# Fitting a minibinder to the strands and helices of Cas6

An exposed protein strand offers backbone groups that need hydrogen bonds, while the oily side chains around it need shelter from water. This site on Cas6, a CRISPR-associated endoribonuclease from Streptomycetaceae, poses both problems to a 74-residue minibinder. All structures and binding changes here are computational predictions, not experimental observations.

Target sequence: MAGGSGTVEFGSPVGEIIEALAKDFATIPLLDWGGVALNINAVTRLVPPAFASGRARFRTVNPIAVKSEVTRAPDGSRRGGTWVLPGETGFDVALSHSLHRKAETFDCGSASLEAITWIGPQRSFSVVGHGTTTSGPVRWGKKTGAAVEVDVSGAPAALQALWSCGIGGATSAGFGWVRS

Starting binder: MKIELKNKFLGKSKIKIKRPKSKPIYLNGLATFYDKNGNEVEIVLVAVKYYPEEGIIELYLDPDKLKSVIFELL

Each variant mutates the reference, meaning the best binder so far, and is compared with it. Mutations carry forward only when a variant becomes the reference.

## The first strand and its loop

Problem: Binder Lys2 lies against target Leu46, Trp163 and Trp177 and hydrogen-bonds to target backbone, while Gly29 grazes target Glu9 and Phe10. What follows from mutating lysine 2 to tyrosine and glycine 29 to aspartate?

Solution: The variant ranks far worse, with no reliable bound structure. Tyrosine may forfeit lysine's hydrogen bonds, or aspartate may force charge into a tight space.

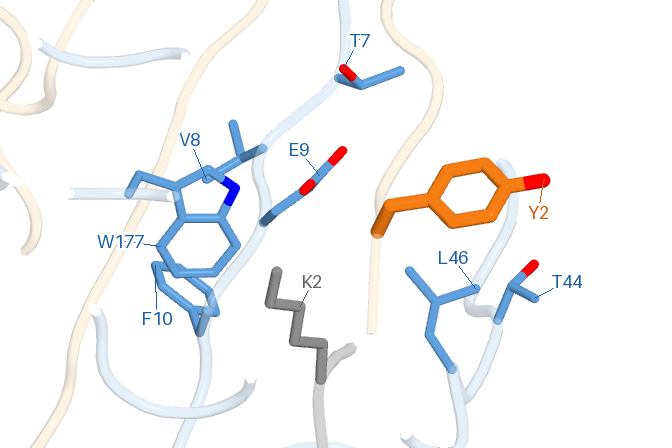
Lysine 2 (gray) to tyrosine (orange), overlaid on the reference pose, with target residues including Glu9, Leu46 and Trp177 in blue. Only one of the repeated predictions is pictured each time, with dashes for its possible hydrogen bonds; the description keeps to bonds found in a majority of the models.

Problem: Binder Ile3 nestles among target Phe10, Ile18, Ala22 and Val43, and Gly11 pairs backbones with target Ala37. What about isoleucine 3 to arginine with glycine 11 to isoleucine?

Solution: Predicted binding is greatly reduced, and the binder's placement becomes uncertain. Charge in an oily pocket and a branched residue straining the loop are both plausible causes.

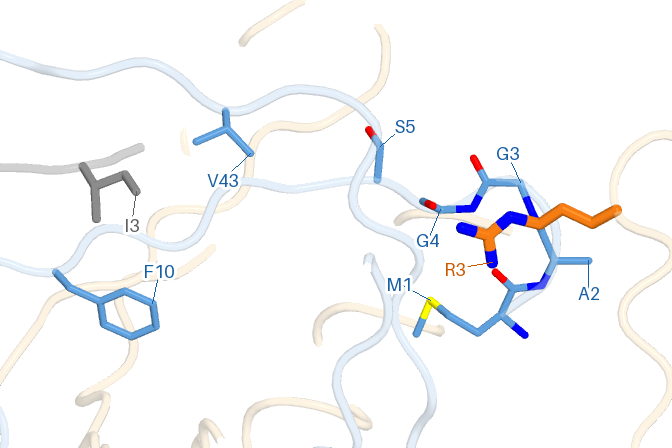
Isoleucine 3 to arginine, overlaid on the reference pose, with target Phe10 and Val43.

Problem: In that loop, binder Phe9 touches target Gly4 and Leu38, near Gly11's backbone bond. How do phenylalanine 9 to leucine and glycine 11 to aspartate fare?

Solution: The pair probably ranks lower. Leu9 keeps those contacts, but Asp11 loses the bond to target Ala37, suggesting that the loop needs glycine's flexibility.

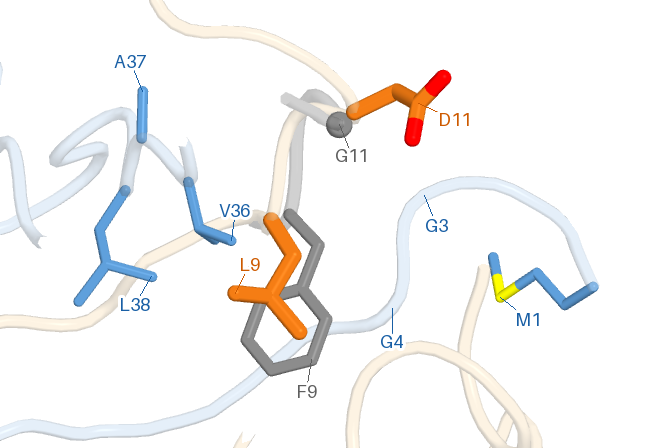
Phenylalanine 9 to leucine and glycine 11 to aspartate, with target Gly4, Ala37 and Leu38.

Problem: Binder Asn7 hydrogen-bonds to target Gly6 and touches Leu38. What does asparagine 7 to tyrosine do?

Solution: Predicted binding is essentially unchanged. The ring reaches target Ser5, Thr7 and Val8 while backbone pairing persists, so added packing may offset a lost side-chain hydrogen bond.

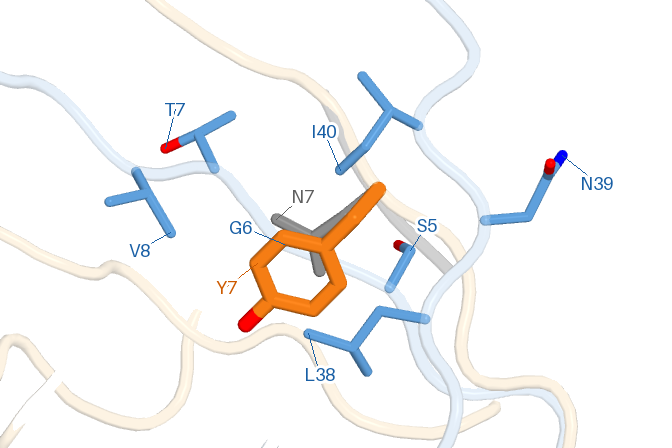
Asparagine 7 to tyrosine, with target Ser5, Gly6, Thr7 and Val8.

## Around target Phe10

Problem: Val48, on the binder's fourth strand, rests against target Phe10. Does valine 48 to methionine matter?

Solution: It ranks about the same. Methionine also reaches target Leu21 and Phe25, but binder Leu5 loses target Phe10, so packing may simply be redistributed.

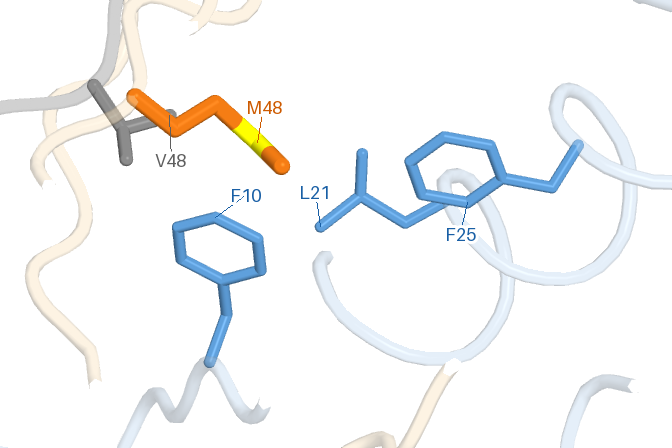
Valine 48 to methionine, with target Phe10, Leu21 and Phe25.

Problem: Leu27, on the binder's second strand, contacts target Ile17. What comes of leucine 27 to serine?

Solution: The variant ranks far lower and cannot be docked with confidence. A small polar residue probably removes hydrophobic support from the interface or the binder's own fold.

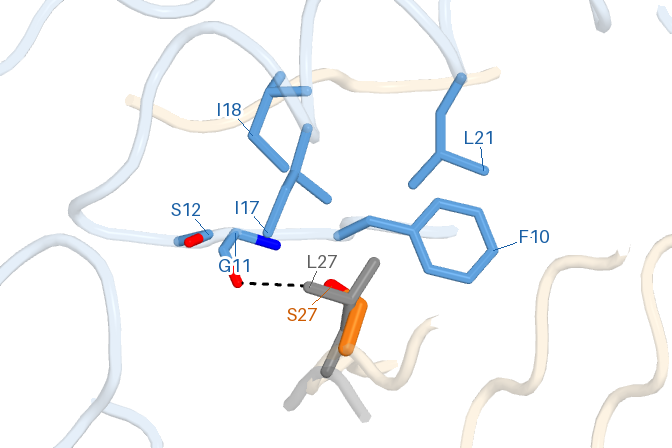
Leucine 27 to serine, with target Phe10, Ile17 and Leu21.

Problem: Gly29, on the binder's third strand, only brushes target Glu9, Phe10 and Trp177. How does glycine 29 to alanine compare?

Solution: It ranks higher and becomes the reference. Ala29 settles against target Phe10, and neighboring binder Asn28 gains a hydrogen bond to the backbone of target Thr171. A methyl group likely fills a small gap and steadies the strand, without the bulk or charge of the earlier aspartate.

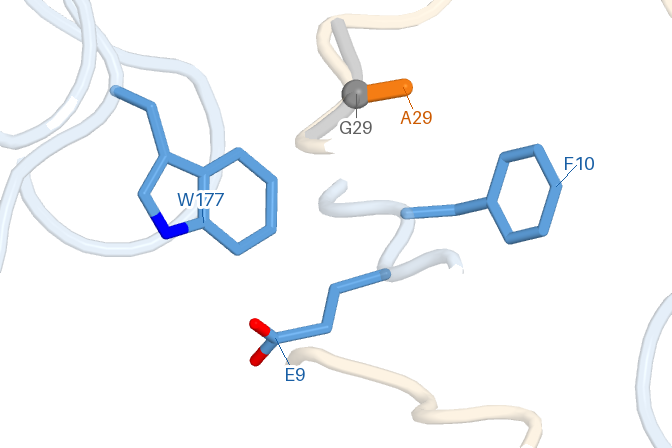
Glycine 29 to alanine, with target Glu9, Phe10 and Trp177.

Problem: Binder Tyr26 leans on target His130, while Leu27 now only skims target Ile17 and its surroundings. What about tyrosine 26 to leucine with leucine 27 to glycine?

Solution: Predicted binding falls sharply, leaving no trustworthy pose. Together with the serine result, this suggests a structural role for Leu27, although losing Tyr26 may contribute.

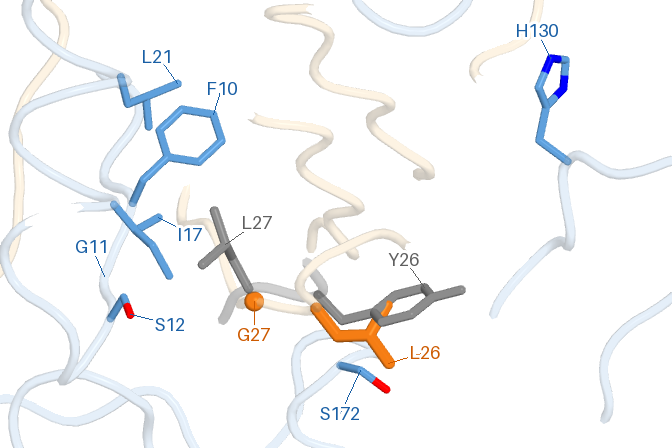
Tyrosine 26 to leucine and leucine 27 to glycine, with target Ile17 and His130.

## Back along the first strand

Problem: Binder Ile3 occupies its oily pocket and pairs backbones with target Phe10, while Ala31 touches target Trp33. How do isoleucine 3 to glutamine and alanine 31 to leucine perform?

Solution: They underperform in silico. Leu31 still touches target Trp33, but Gln3 makes no lasting contact. Like arginine, glutamine is probably too polar here, though neither is tested alone.

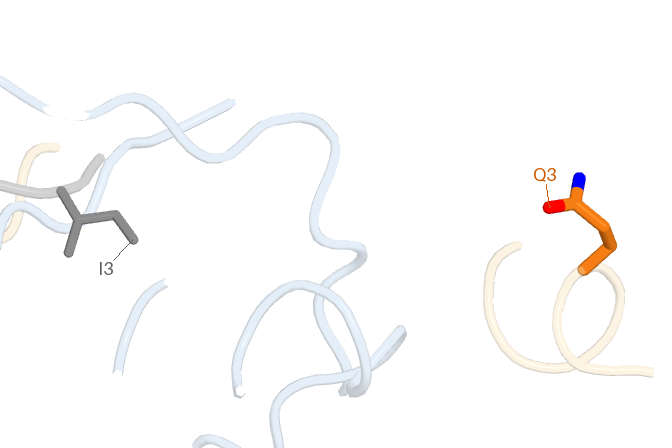
Isoleucine 3 to glutamine, with the reference binder overlaid on the variant's pose.

Problem: Binder Lys2 bonds to the backbones of target Trp163 and Val178, and Ser13 to that of target Gly35. What happens with lysine 2 to isoleucine and serine 13 to tryptophan?

Solution: The pair is expected to reduce affinity. Neither new residue holds a stable contact. Isoleucine lacks lysine's hydrogen-bonding amine, and tryptophan may be too large for the loop.

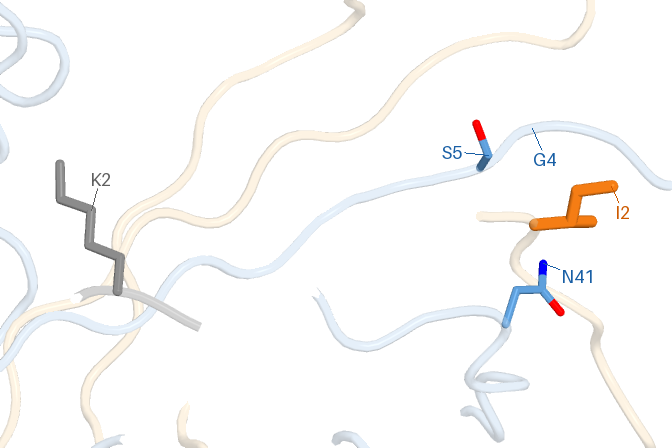
Lysine 2 to isoleucine, with the reference binder overlaid on the variant's pose near target Gly4, Ser5 and Asn41.

Problem: Binder Glu4 sits near the like-charged target Glu9, and Phe9's partners now include target Ser5, Trp33 and Val36. Where do glutamate 4 to leucine and phenylalanine 9 to asparagine rank?

Solution: They rank lower. Leu4 removes the repulsion and adds target Leu46, but Asn9 loses those partners. The lost aromatic packing may outweigh any electrostatic relief.

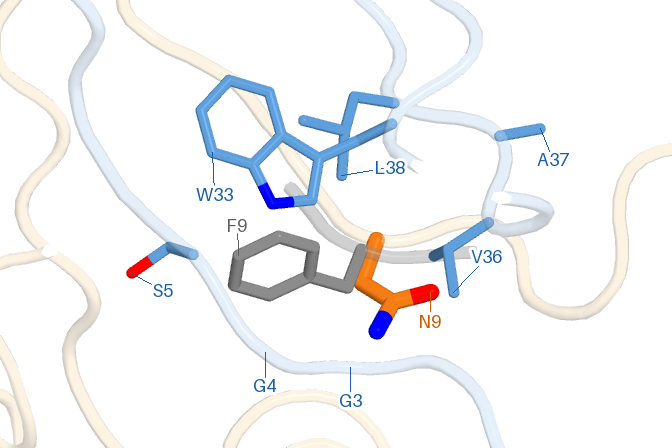
Phenylalanine 9 to asparagine, with target Ser5, Trp33, Val36 and Leu38.

## The target's His130 loop and Leu21 helix

Problem: Tyr60, on the binder's fifth strand, lies along target His130, Gly131 and Thr132. What is the effect of tyrosine 60 to serine?

Solution: The ranking stays about level. Serine scarcely reaches the loop, which suggests that the ring's contacts contribute little.

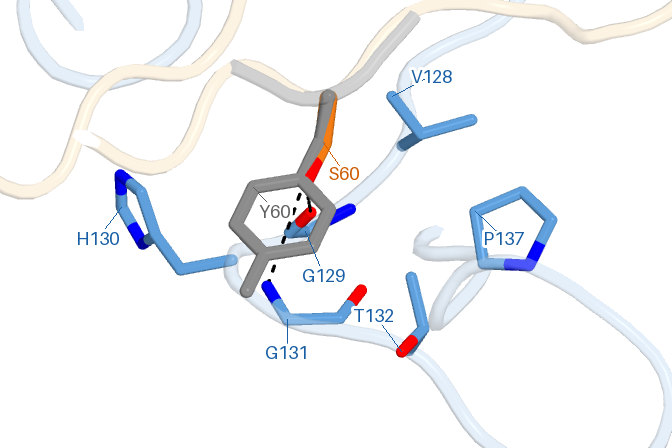
Tyrosine 60 to serine, with target His130, Gly131 and Thr132.

Problem: Binder Ala47 touches target His130, while Tyr50 covers target Ile17, Ala20 and Leu21 and hydrogen-bonds to Asp24. What about alanine 47 to leucine with tyrosine 50 to valine?

Solution: Predicted binding is reduced. Leu47 contacts target Trp140 instead, and Val50 keeps only target Leu21. Losing tyrosine's reach and hydroxyl is a likely cause, though the mutations are not separated.

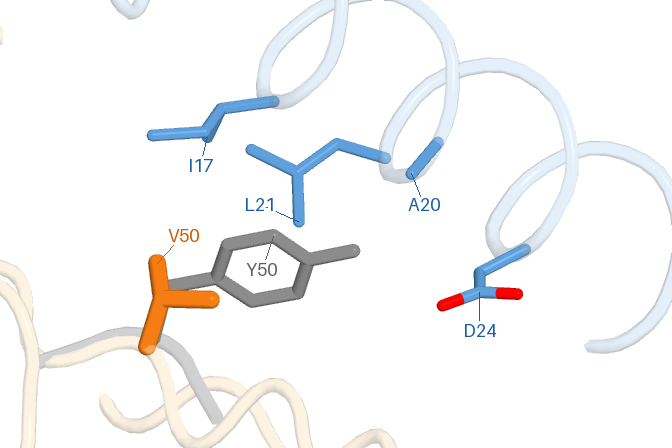
Tyrosine 50 to valine, with target Ile17, Ala20, Leu21 and Asp24.

## Target Trp33 and nearby strands

Problem: Binder Leu5 sits among target Phe10, Phe25, Ile40 and Val43, and Leu61 meets target Trp33. How do leucine 5 to valine and leucine 61 to serine fare?

Solution: This variant outperforms the reference in silico and replaces it. Val5 keeps its partners apart from target Val43, and Ser61 adds a hydrogen bond to target Trp33. That bond, valine's preference for strands, or both could explain the gain.

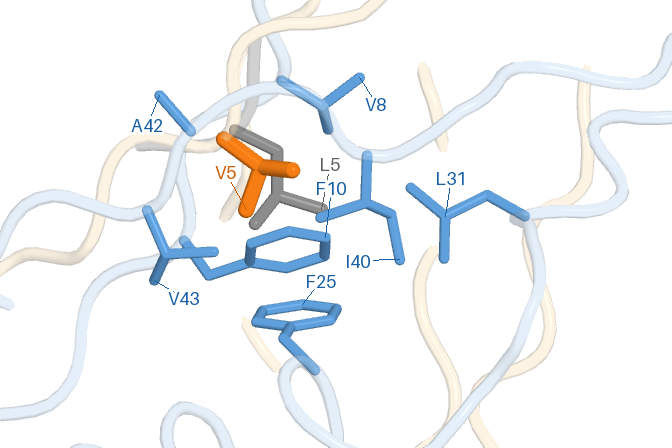
Leucine 5 to valine, with target Phe10, Phe25, Ile40 and Val43.

Problem: In the binder's loops, Ile15 touches target Leu30 and Val46 touches target Trp33. What follows from isoleucine 15 to glutamine and valine 46 to methionine?

Solution: The pair is expected to enhance affinity, and both mutations enter the reference. Met46 spans target Trp33 and Val8, while Gln15 merely grazes target Asp32. Flexible methionine may fill space that valine cannot, and glutamine may suit a more exposed position.

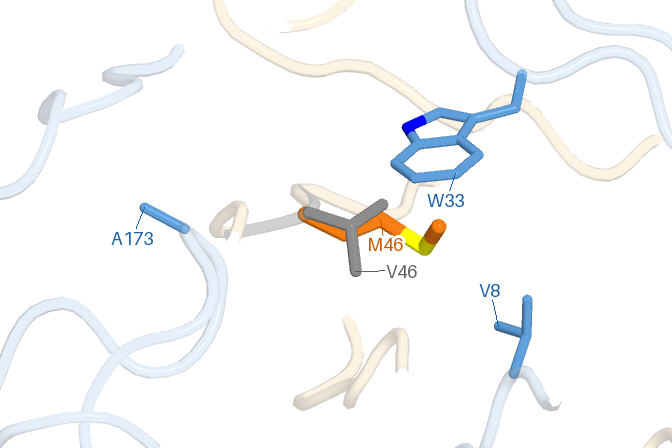
Valine 46 to methionine, with target Val8, Trp33 and Ala173.

Problem: Binder Leu10 lies across target Ala37, Leu38 and Asn39, and Tyr50 still bonds to target Asp24. What do leucine 10 to methionine and tyrosine 50 to isoleucine do?

Solution: The variant ranks worse. Met10 loses target Leu38, and Ile50 hardly reaches the helix, making no hydrogen bonds. This echoes valine at position 50 and points toward the missing tyrosine, without ruling out methionine.

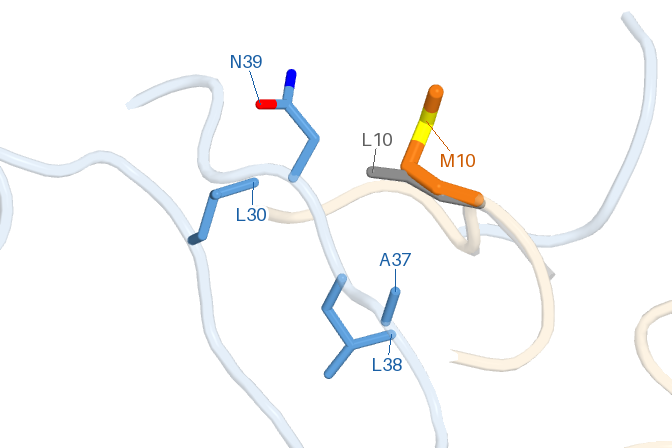
Leucine 10 to methionine, with target Ala37, Leu38 and Asn39.

## The whole interface

The best design carries Val5, Gln15, Ala29, Met46 and Ser61. It ranks far higher than the start, and its interface is confidently predicted.

Final binder: MKIEVKNKFLGKSKQKIKRPKSKPIYLNALATFYDKNGNEVEIVLMAVKYYPEEGIIELYSDPDKLKSVIFELL

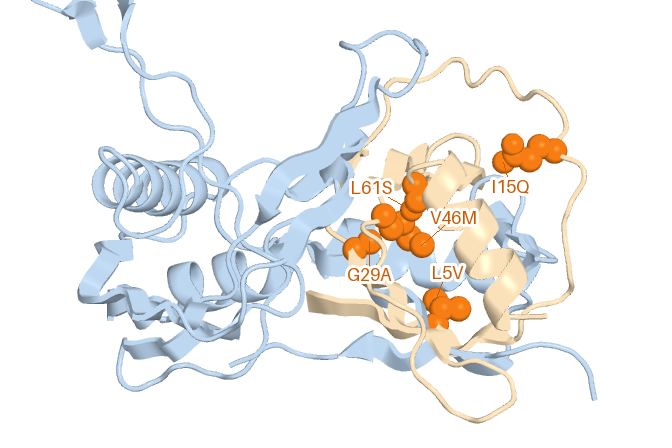
The final complex, with the target pale blue, the binder pale orange and side chains that differ from the start as orange spheres.

The predictions favor a binder whose first strand pairs with target backbone on both sides, with hydrogen-bonding Lys2, hydrophobic Ile3 and compact Val5. The following loop appears to suit a hydrophobic residue at position 9, glycine at 11 and a small polar residue at 13.

Elsewhere on the binder, single mutations support leucine at 27 and alanine at 29, while positions 7, 48 and 60 tolerate the changes tried. Paired mutations suggest tyrosine at 50 against the target helix, and a long nonpolar residue at 46 and a small hydroxyl at 61 around target Trp33.

The predictions disfavor shrinking binder Leu27 and, less certainly, placing polar or charged groups at 3 or 29, enlarging 11 or 13, or removing the side-chain hydrogen bonds of Lys2 and Tyr50.